Interviewer: The target is a bacterial FAS1-like dehydratase domain-containing protein: MDELTFSEEVKGKWGEWIEEDFCSKDVERFLLAIREENIDEYIKNKIIPPTFFTCFRKGRPDHGVKGFRTFLHAEQEYEFFSFPDYGERIRYRTRVADIYEKVSKRTGRKMVFVVFETEYYSVRDGRLLCIAKATLVFM

The starting minibinder is: GKSLIVIFPRPKKESEDSHIKLFDRALKELARANGYKFVRVEPGTKITFNLTIDEKGDDVIEVTVD

Modelled complex:
């Protein structure tokens, strides 16, 4: 008997700061993983694919949801302020920005929503790069 | 803002990584519909992806760029 449970105590608490760099090979690997057909154009022009920020996922705090069988990535939001250069060192941190439950109108099943918010900055000059929000729905 | 709804067969593997692949495919379709060959966004842009499951079990993705 697995009951879907959560606590609001996780809400708002930032995880640790993480610093990482990346190179063109990291971007290429990401583009391959998402099955991009124009990889050479991205690499040649040093274009950062907008969803590449999602590769930086270390340090996520534990969301604490228990008793779920599966989850869905129901929403992803990016707000872009700048893009890193290839090889630039990035620092970021993540929090559970929101956690709440709803009952599905279609199925009557309880669902728990977790919103992870990540802020990404350049180590080089401190500029804000991106604010990303991932909404996972546990059920 | 511009938006598009794209429907994909359910992925074989449920993960954030598999969902991101579908989000990228939907974004590329929106870009092409607006005359772009590659996805480039400018500072100040906001991109939102929403994923739901339809009656057939397919992933329905709405991508919005503001």
């Amino acid at each position: 008997m697995d009951e879907l449970t959560f606590s609001e105590e996780v809400k708002g608490k930032w995880g640790e700061w993480i610093e990482e760099d990346f190179c063109s090979k990291d971007v290429e690997r990401f583009l391959l993983a998402i099955r991009e057909e124009n990889i050479d154009e991205y690499i040649k022009n040093k274009i950062i694919p907008p969803t590449f920020f999602t590769c930086f996922r270390k340090g996520r705090p534990d969301h604490g949801v228990k008793g779920f069988r599966t989850f869905l990535h129901a929403e992803q939001e990016y707000e872009f302020f700048s893009f890193p250069d290839y090889g630039e060192r990035i620092r970021y941190r993540t929090r559970v920005a929101d956690i709440y439950e709803k009952v599905s109108k279609r199925t009557g099943r309880k669902m728990v929503f977790v919103v992870f918010e990540t802020e990404y900055y350049s180590v080089r000059d401190g500029r804000l790069l991106c604010i990303a929000k991932a909404t996972l729905v546990f059920m | 803002g511009k938006s598009l709804i794209v429907i994909f067969p359910r992925p074989k593997k449920e993960s954030e990584d598999s969902h991101i692949k579908l989000f990228d495919r939907a974004l590329k379709e929106l870009a092409r519909a607006n005359g772009y060959k590659f996805v480039r966004v400018e500072p100040g842009t906001k991109i939102t992806f929403n994923l739901t499951i339809d009656e057939k079990g397919d992933d329905v993705i709405e991508v919005t760029v503001d």

Every structure and outcome here is a prediction, not a measurement.

What does G44Q/L51M do to the binder?

Designer: G44 pairs with the backbone of target F80, while L51 pairs with A74 and packs against it and L72. The mutant is predicted to be very damaging. Both pairings survive, but M51 loses the packing and the binder shifts, so leucine may fit better.

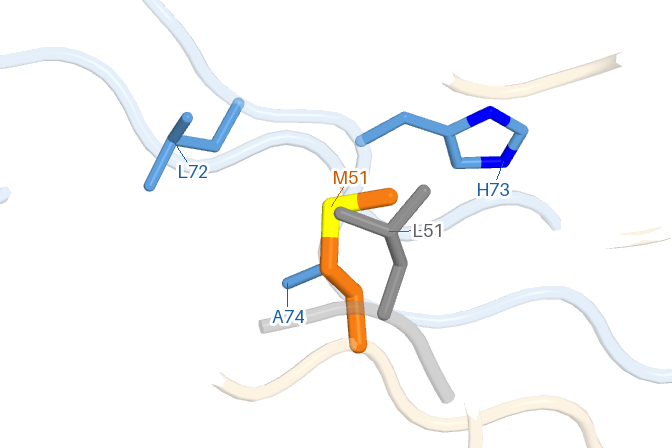
L51M near target L72, H73 and A74, with the old side chain gray, the new orange and target residues blue. The close-ups each come from a single predicted structure, whose polar contacts are dashed; the text goes by what most predictions agree on, which may be fewer bonds.

Interviewer: And S15T/E16K?

Designer: S15 grazes target F71; E16 forms a salt bridge with R60 and touches H73 and L136. The predicted effect is strongly negative. Neither replacement holds a contact, and binder D17 loses its bridge to target R57. Those arginines probably repel lysine.

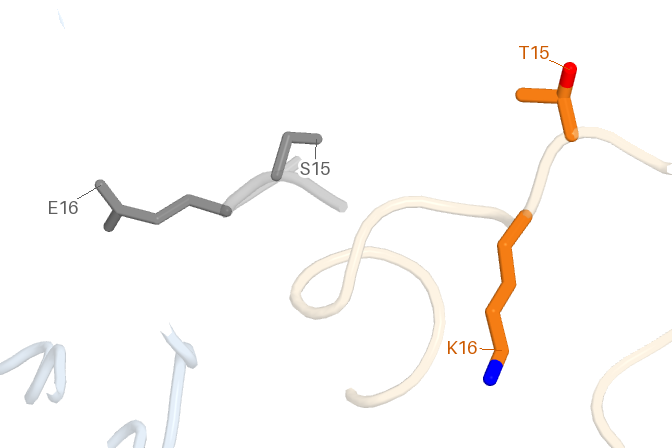
S15T/E16K, with the parent binder superimposed and no target residue close enough to draw.

Interviewer: What about K21L/D24Q?

Designer: On the binder's helix, K21 brushes target A33 and I34; D24 touches I34 and hydrogen-bonds to T51. This mutant outperforms in silico and becomes the parent sequence. Both new residues pack against target F30 and I34, and Q24 adds a bond to T51's backbone. Uncharged side chains likely suit this greasy patch.

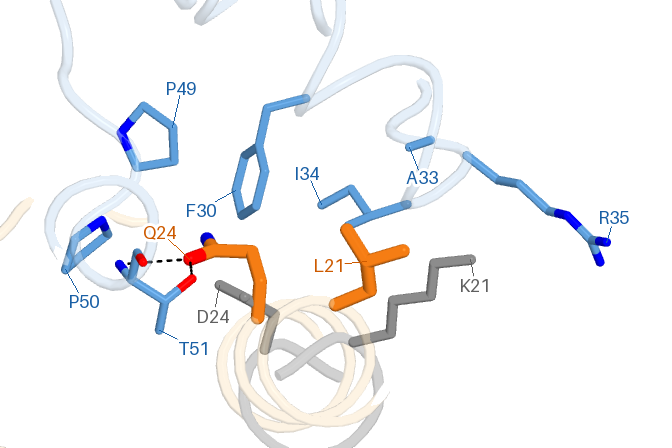
K21L/D24Q near target F30, A33, I34 and T51.

Interviewer: How does K37T/P43Q fare?

Designer: In a binder loop, K37 touches target N38 and bridges to E41, while P43 rests on F81. Binding is less likely, by the model. Q43 adds target S82, but T37 loses the bridge. That loss, or a floppier loop, may be responsible.

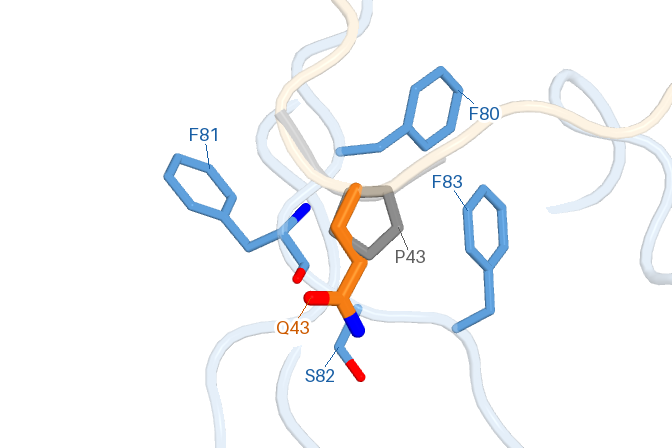
P43Q beside target F81 and S82.

Interviewer: And L21Y/F23N/R32W?

Designer: L21 covers the target's F30 patch, F23 meets H73 and Q76, and R32 bridges to E36 and E37. The mutant underperforms in silico. Y21 keeps the patch, but N23 and W32 make little contact, suggesting that lost packing and charge pairing matter.

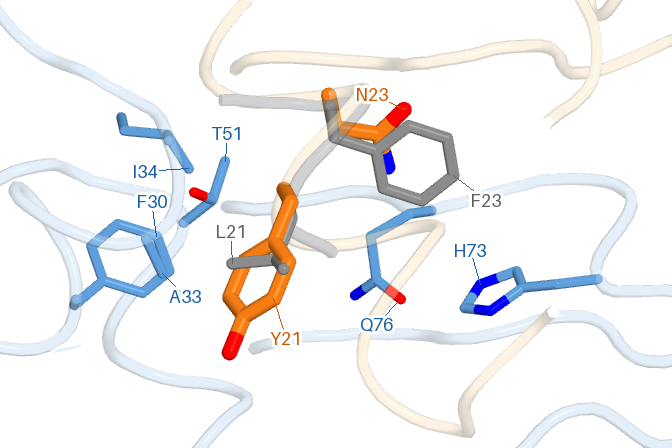
L21Y and F23N near target F30, I34, H73 and Q76.

Interviewer: What happens with F38L/F49K/I53V?

Designer: F38 touches target E41, Y42 and I47; F49 sits against T51, Q76 and Y78; I53 meets L72. The model makes binding far less likely. The binder docks differently, with K49 bridging to target E75 and E77. Lysine probably cannot fill the ring's place.

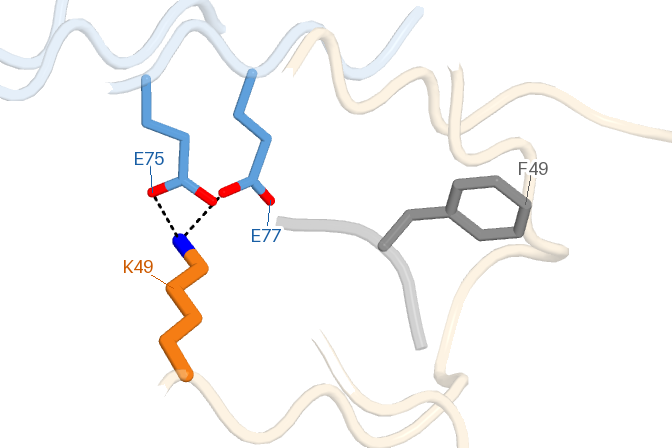
F49K near target E75 and E77, with the parent binder superimposed.

Interviewer: And E16N/F23Y/K46P?

Designer: E16 and K46 bridge to target R60 and E77 respectively, and F23 meets H73 and Q76. The combination is predicted to be severely damaging. The binder reorients, taking Y23 to target I47, P50 and F80. Proline could disrupt the binder's strand, though no swap is isolated.

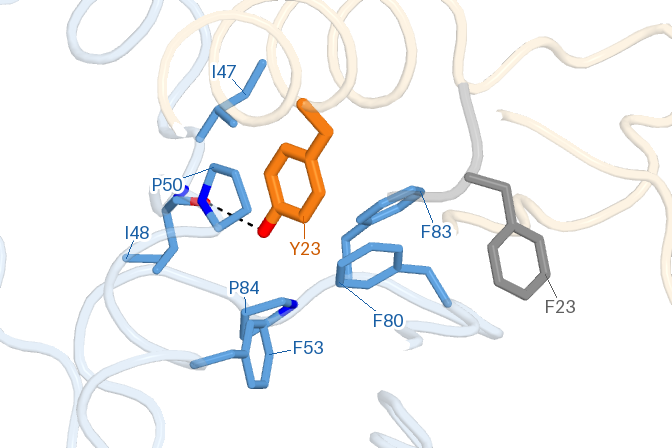
F23Y near target I47, P50 and F80, with the parent binder superimposed.

Interviewer: What of D17W/Q24K/F49Y?

Designer: D17 bridges to target R57, Q24 bonds to T51, and F49 packs against T51, Q76 and Y78. This underperforms badly in silico. No reliable placement emerges, so contacts cannot explain why.

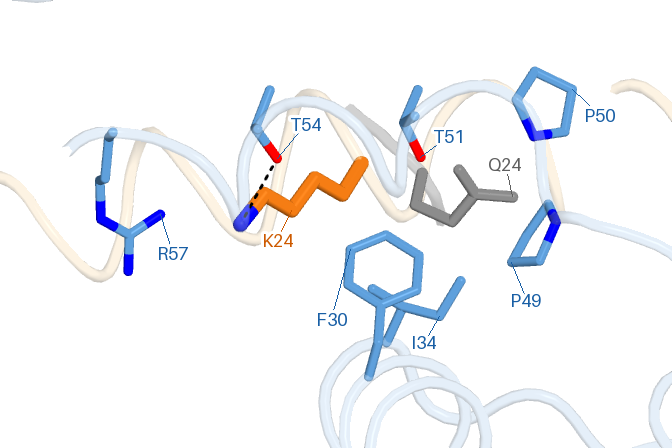
Q24K with target F30, I34 and T51.

Interviewer: And I20V/L21K/I47G?

Designer: I20 and L21 share target F30, while I47 lies against P50 and F80. The predicted effect is sharply negative. The binder's position is again uncertain; stripping hydrophobic surface from both helix and strand is a plausible cause.

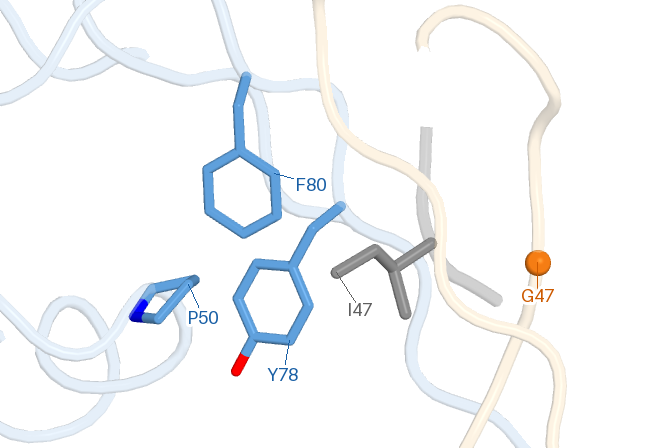
I47G with target P50, Y78 and F80.

Interviewer: How about F23Y/I47V?

Designer: F23 leans on target H73 and Q76, and I47 on P50 and F80. The mutant is much less likely to bind, by the model. Y23 again moves to target I47 and F80, and V47 loses backbone pairing with target Y78. Tyrosine may favor a competing arrangement.

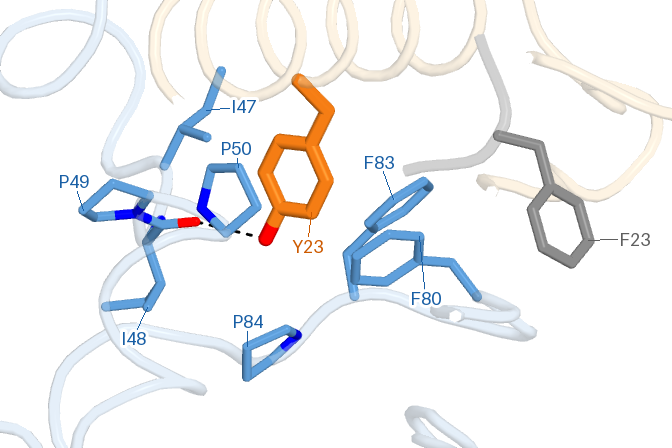
F23Y near target I47, I48 and F80, with the parent binder superimposed.

Interviewer: And F23M/N50Q?

Designer: F23 has those same partners, and N50 skims target A74 and E75. The pair is predicted to be tolerated, with no clear gain, so the parent sequence stays. M23 keeps target Q76 and Q50 bonds to E75, but the binder's strand loses target L72. Gains and losses may cancel.

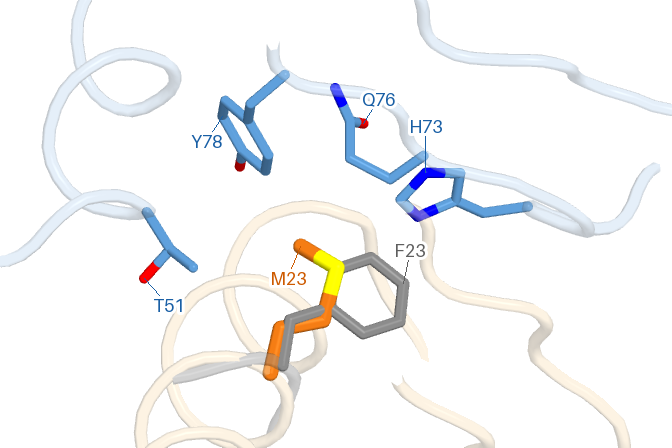
F23M near target H73 and Q76.

Interviewer: What does E16W/Q24S/F49I do?

Designer: E16 bridges to target R60, Q24 bonds to T51's side chain and backbone, and F49 packs around Y78. The predicted effect is negative. W16 disengages, S24 loses the backbone bond, and I49 retains only backbone pairing. The smaller residues at 24 and 49 probably lack reach.

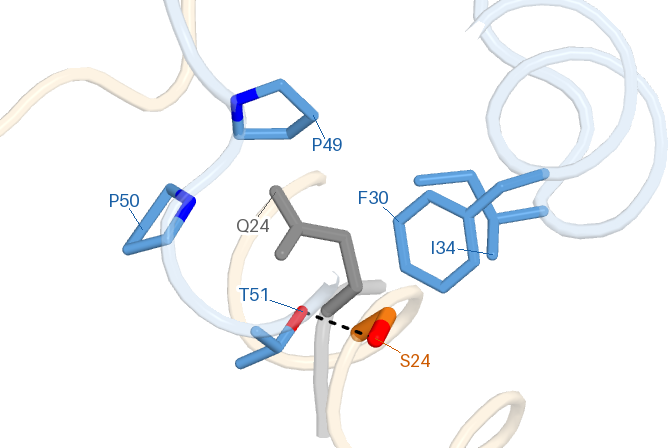
Q24S near target F30, I34 and T51.

Interviewer: And F23Y/E42I?

Designer: F23 contacts target H73 and Q76; E42 hardly reaches F80 and F83. In silico, this greatly underperforms. The binder reorients, with Y23 bonding to target I48's backbone. That recurs with different accompanying swaps, implicating tyrosine's hydroxyl.

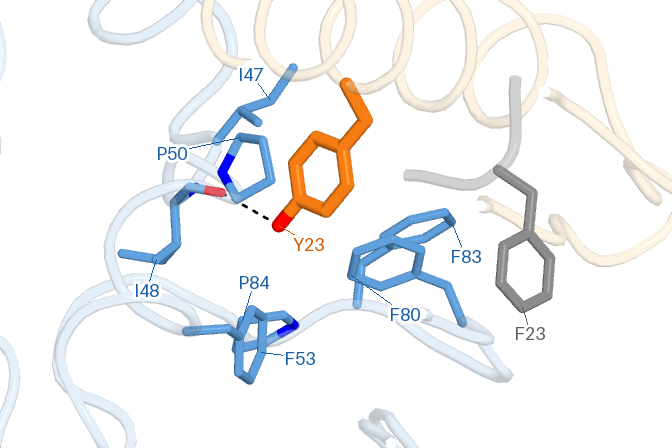
F23Y near target I48, F80 and F83, with the parent binder superimposed.

Interviewer: What about D17F/H19F/T52M?

Designer: D17 bridges to target R57, H19 touches H73, and T52 grazes L72. These swaps are predicted to be damaging. F17 finds target F30 and C55, and F19 adds L72, but this may not repay the lost bridge and reduced packing by binder E16 and I53.

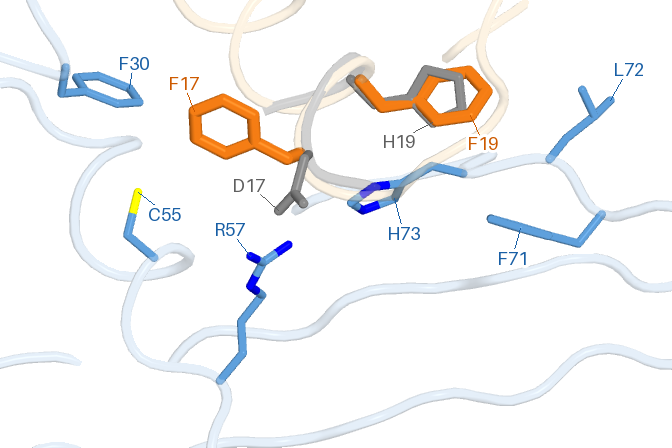
D17F and H19F near target F30, C55, R57 and H73.

Interviewer: And S15I/I20N/I47Y?

Designer: S15 brushes target F71; I20 packs against F30, T51 and T54; I47 meets P50 and F80. Binding becomes far less likely, by the model. N20 bonds to target T51 but loses F30 and T54, Y47 loses P50, and binder E16's bridge breaks. Polar bonds seem a poor substitute for packing here.

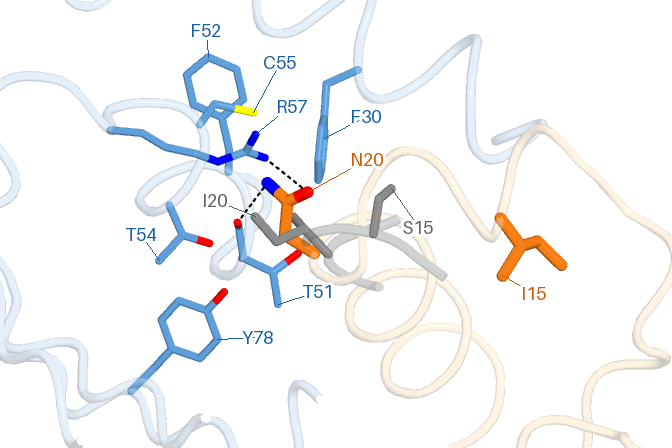
I20N and S15I with target F30, T51 and T54.

Interviewer: How does H19F/F38V/I61V fare?

Designer: H19 touches target H73, F38 meets E41, Y42 and I47, and I61 has no stable contact. The mutant is predicted to be advantageous and becomes the parent sequence. F19 spans target F71, L72 and H73, V38 gives up I47, and V61 stays unengaged. Broader hydrophobic packing by F19 may help, although it also appeared in an underperforming mutant.

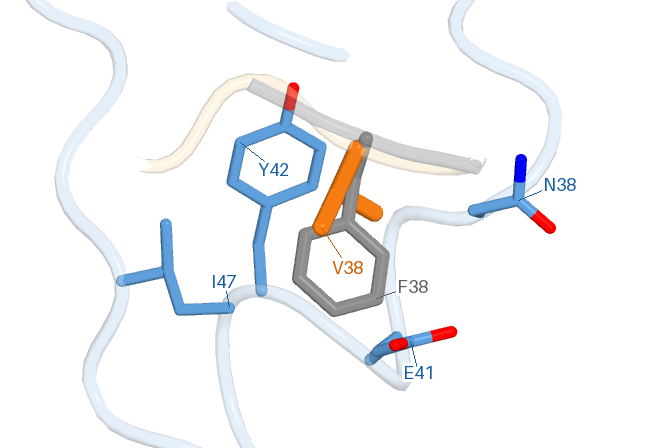
F38V near target E41, Y42 and I47.

Interviewer: And Q24D/R25I/V38F?

Designer: Q24 contacts target F30, I34, P49 and T51; R25 touches I34; V38 meets E41 and Y42. The predicted effect is negative. F38 regains target I47, but I25 disengages, and D24 loses F30, P49 and the bond to T51's backbone. Glutamine's length and neutrality again appear useful.

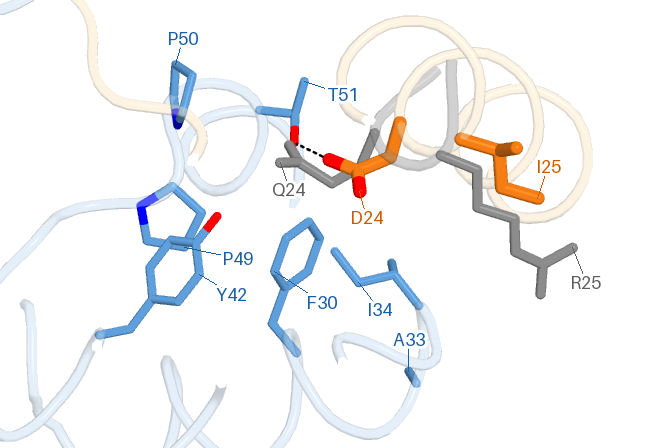
Q24D and R25I near target F30, I34 and T51.

Interviewer: Which design comes out best?

Designer: The one carrying H19F/K21L/D24Q/F38V/I61V, which far outperforms the start in silico and has a confidently predicted interface: GKSLIVIFPRPKKESEDSFILLFQRALKELARANGYKVVRVEPGTKITFNLTIDEKGDDVVEVTVD

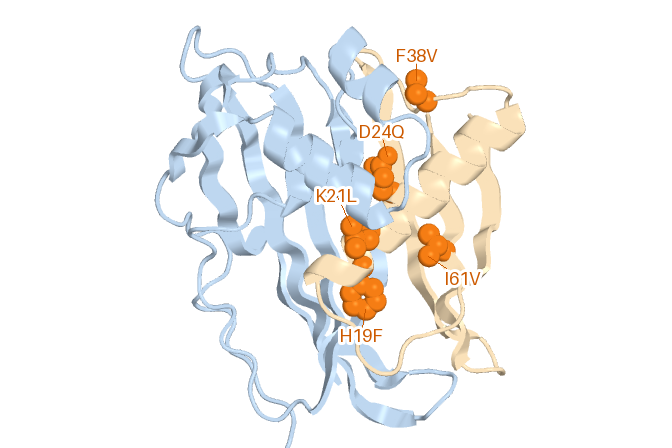
The final complex, with the target pale blue, the binder pale orange and changed side chains as orange spheres.

Interviewer: What does this target want from a binder?

Designer: The predictions favor a helix and a strand working together. On the helix, they favor hydrophobic I20 and L21 against target F30, and neutral Q24 reaching target T51's backbone. Binder F19 and F23 pack around target H73, with methionine apparently tolerated at 23. Acidic E16 and D17 complement target R57 and R60, while basic K28, R32 and K37 meet target E37 and E41.

The strand pairs with the target's backbone from A74 to F80, supported by hydrophobic binder residues I47, F49 and L51.

The predictions argue against tyrosine at binder position 23, short or charged residues at 24, removing the acids at 16 and 17, and shrinking the hydrophobic anchors at 20, 47 and 49 or making them polar. Because the swaps come in groups, each single-position preference remains an inference.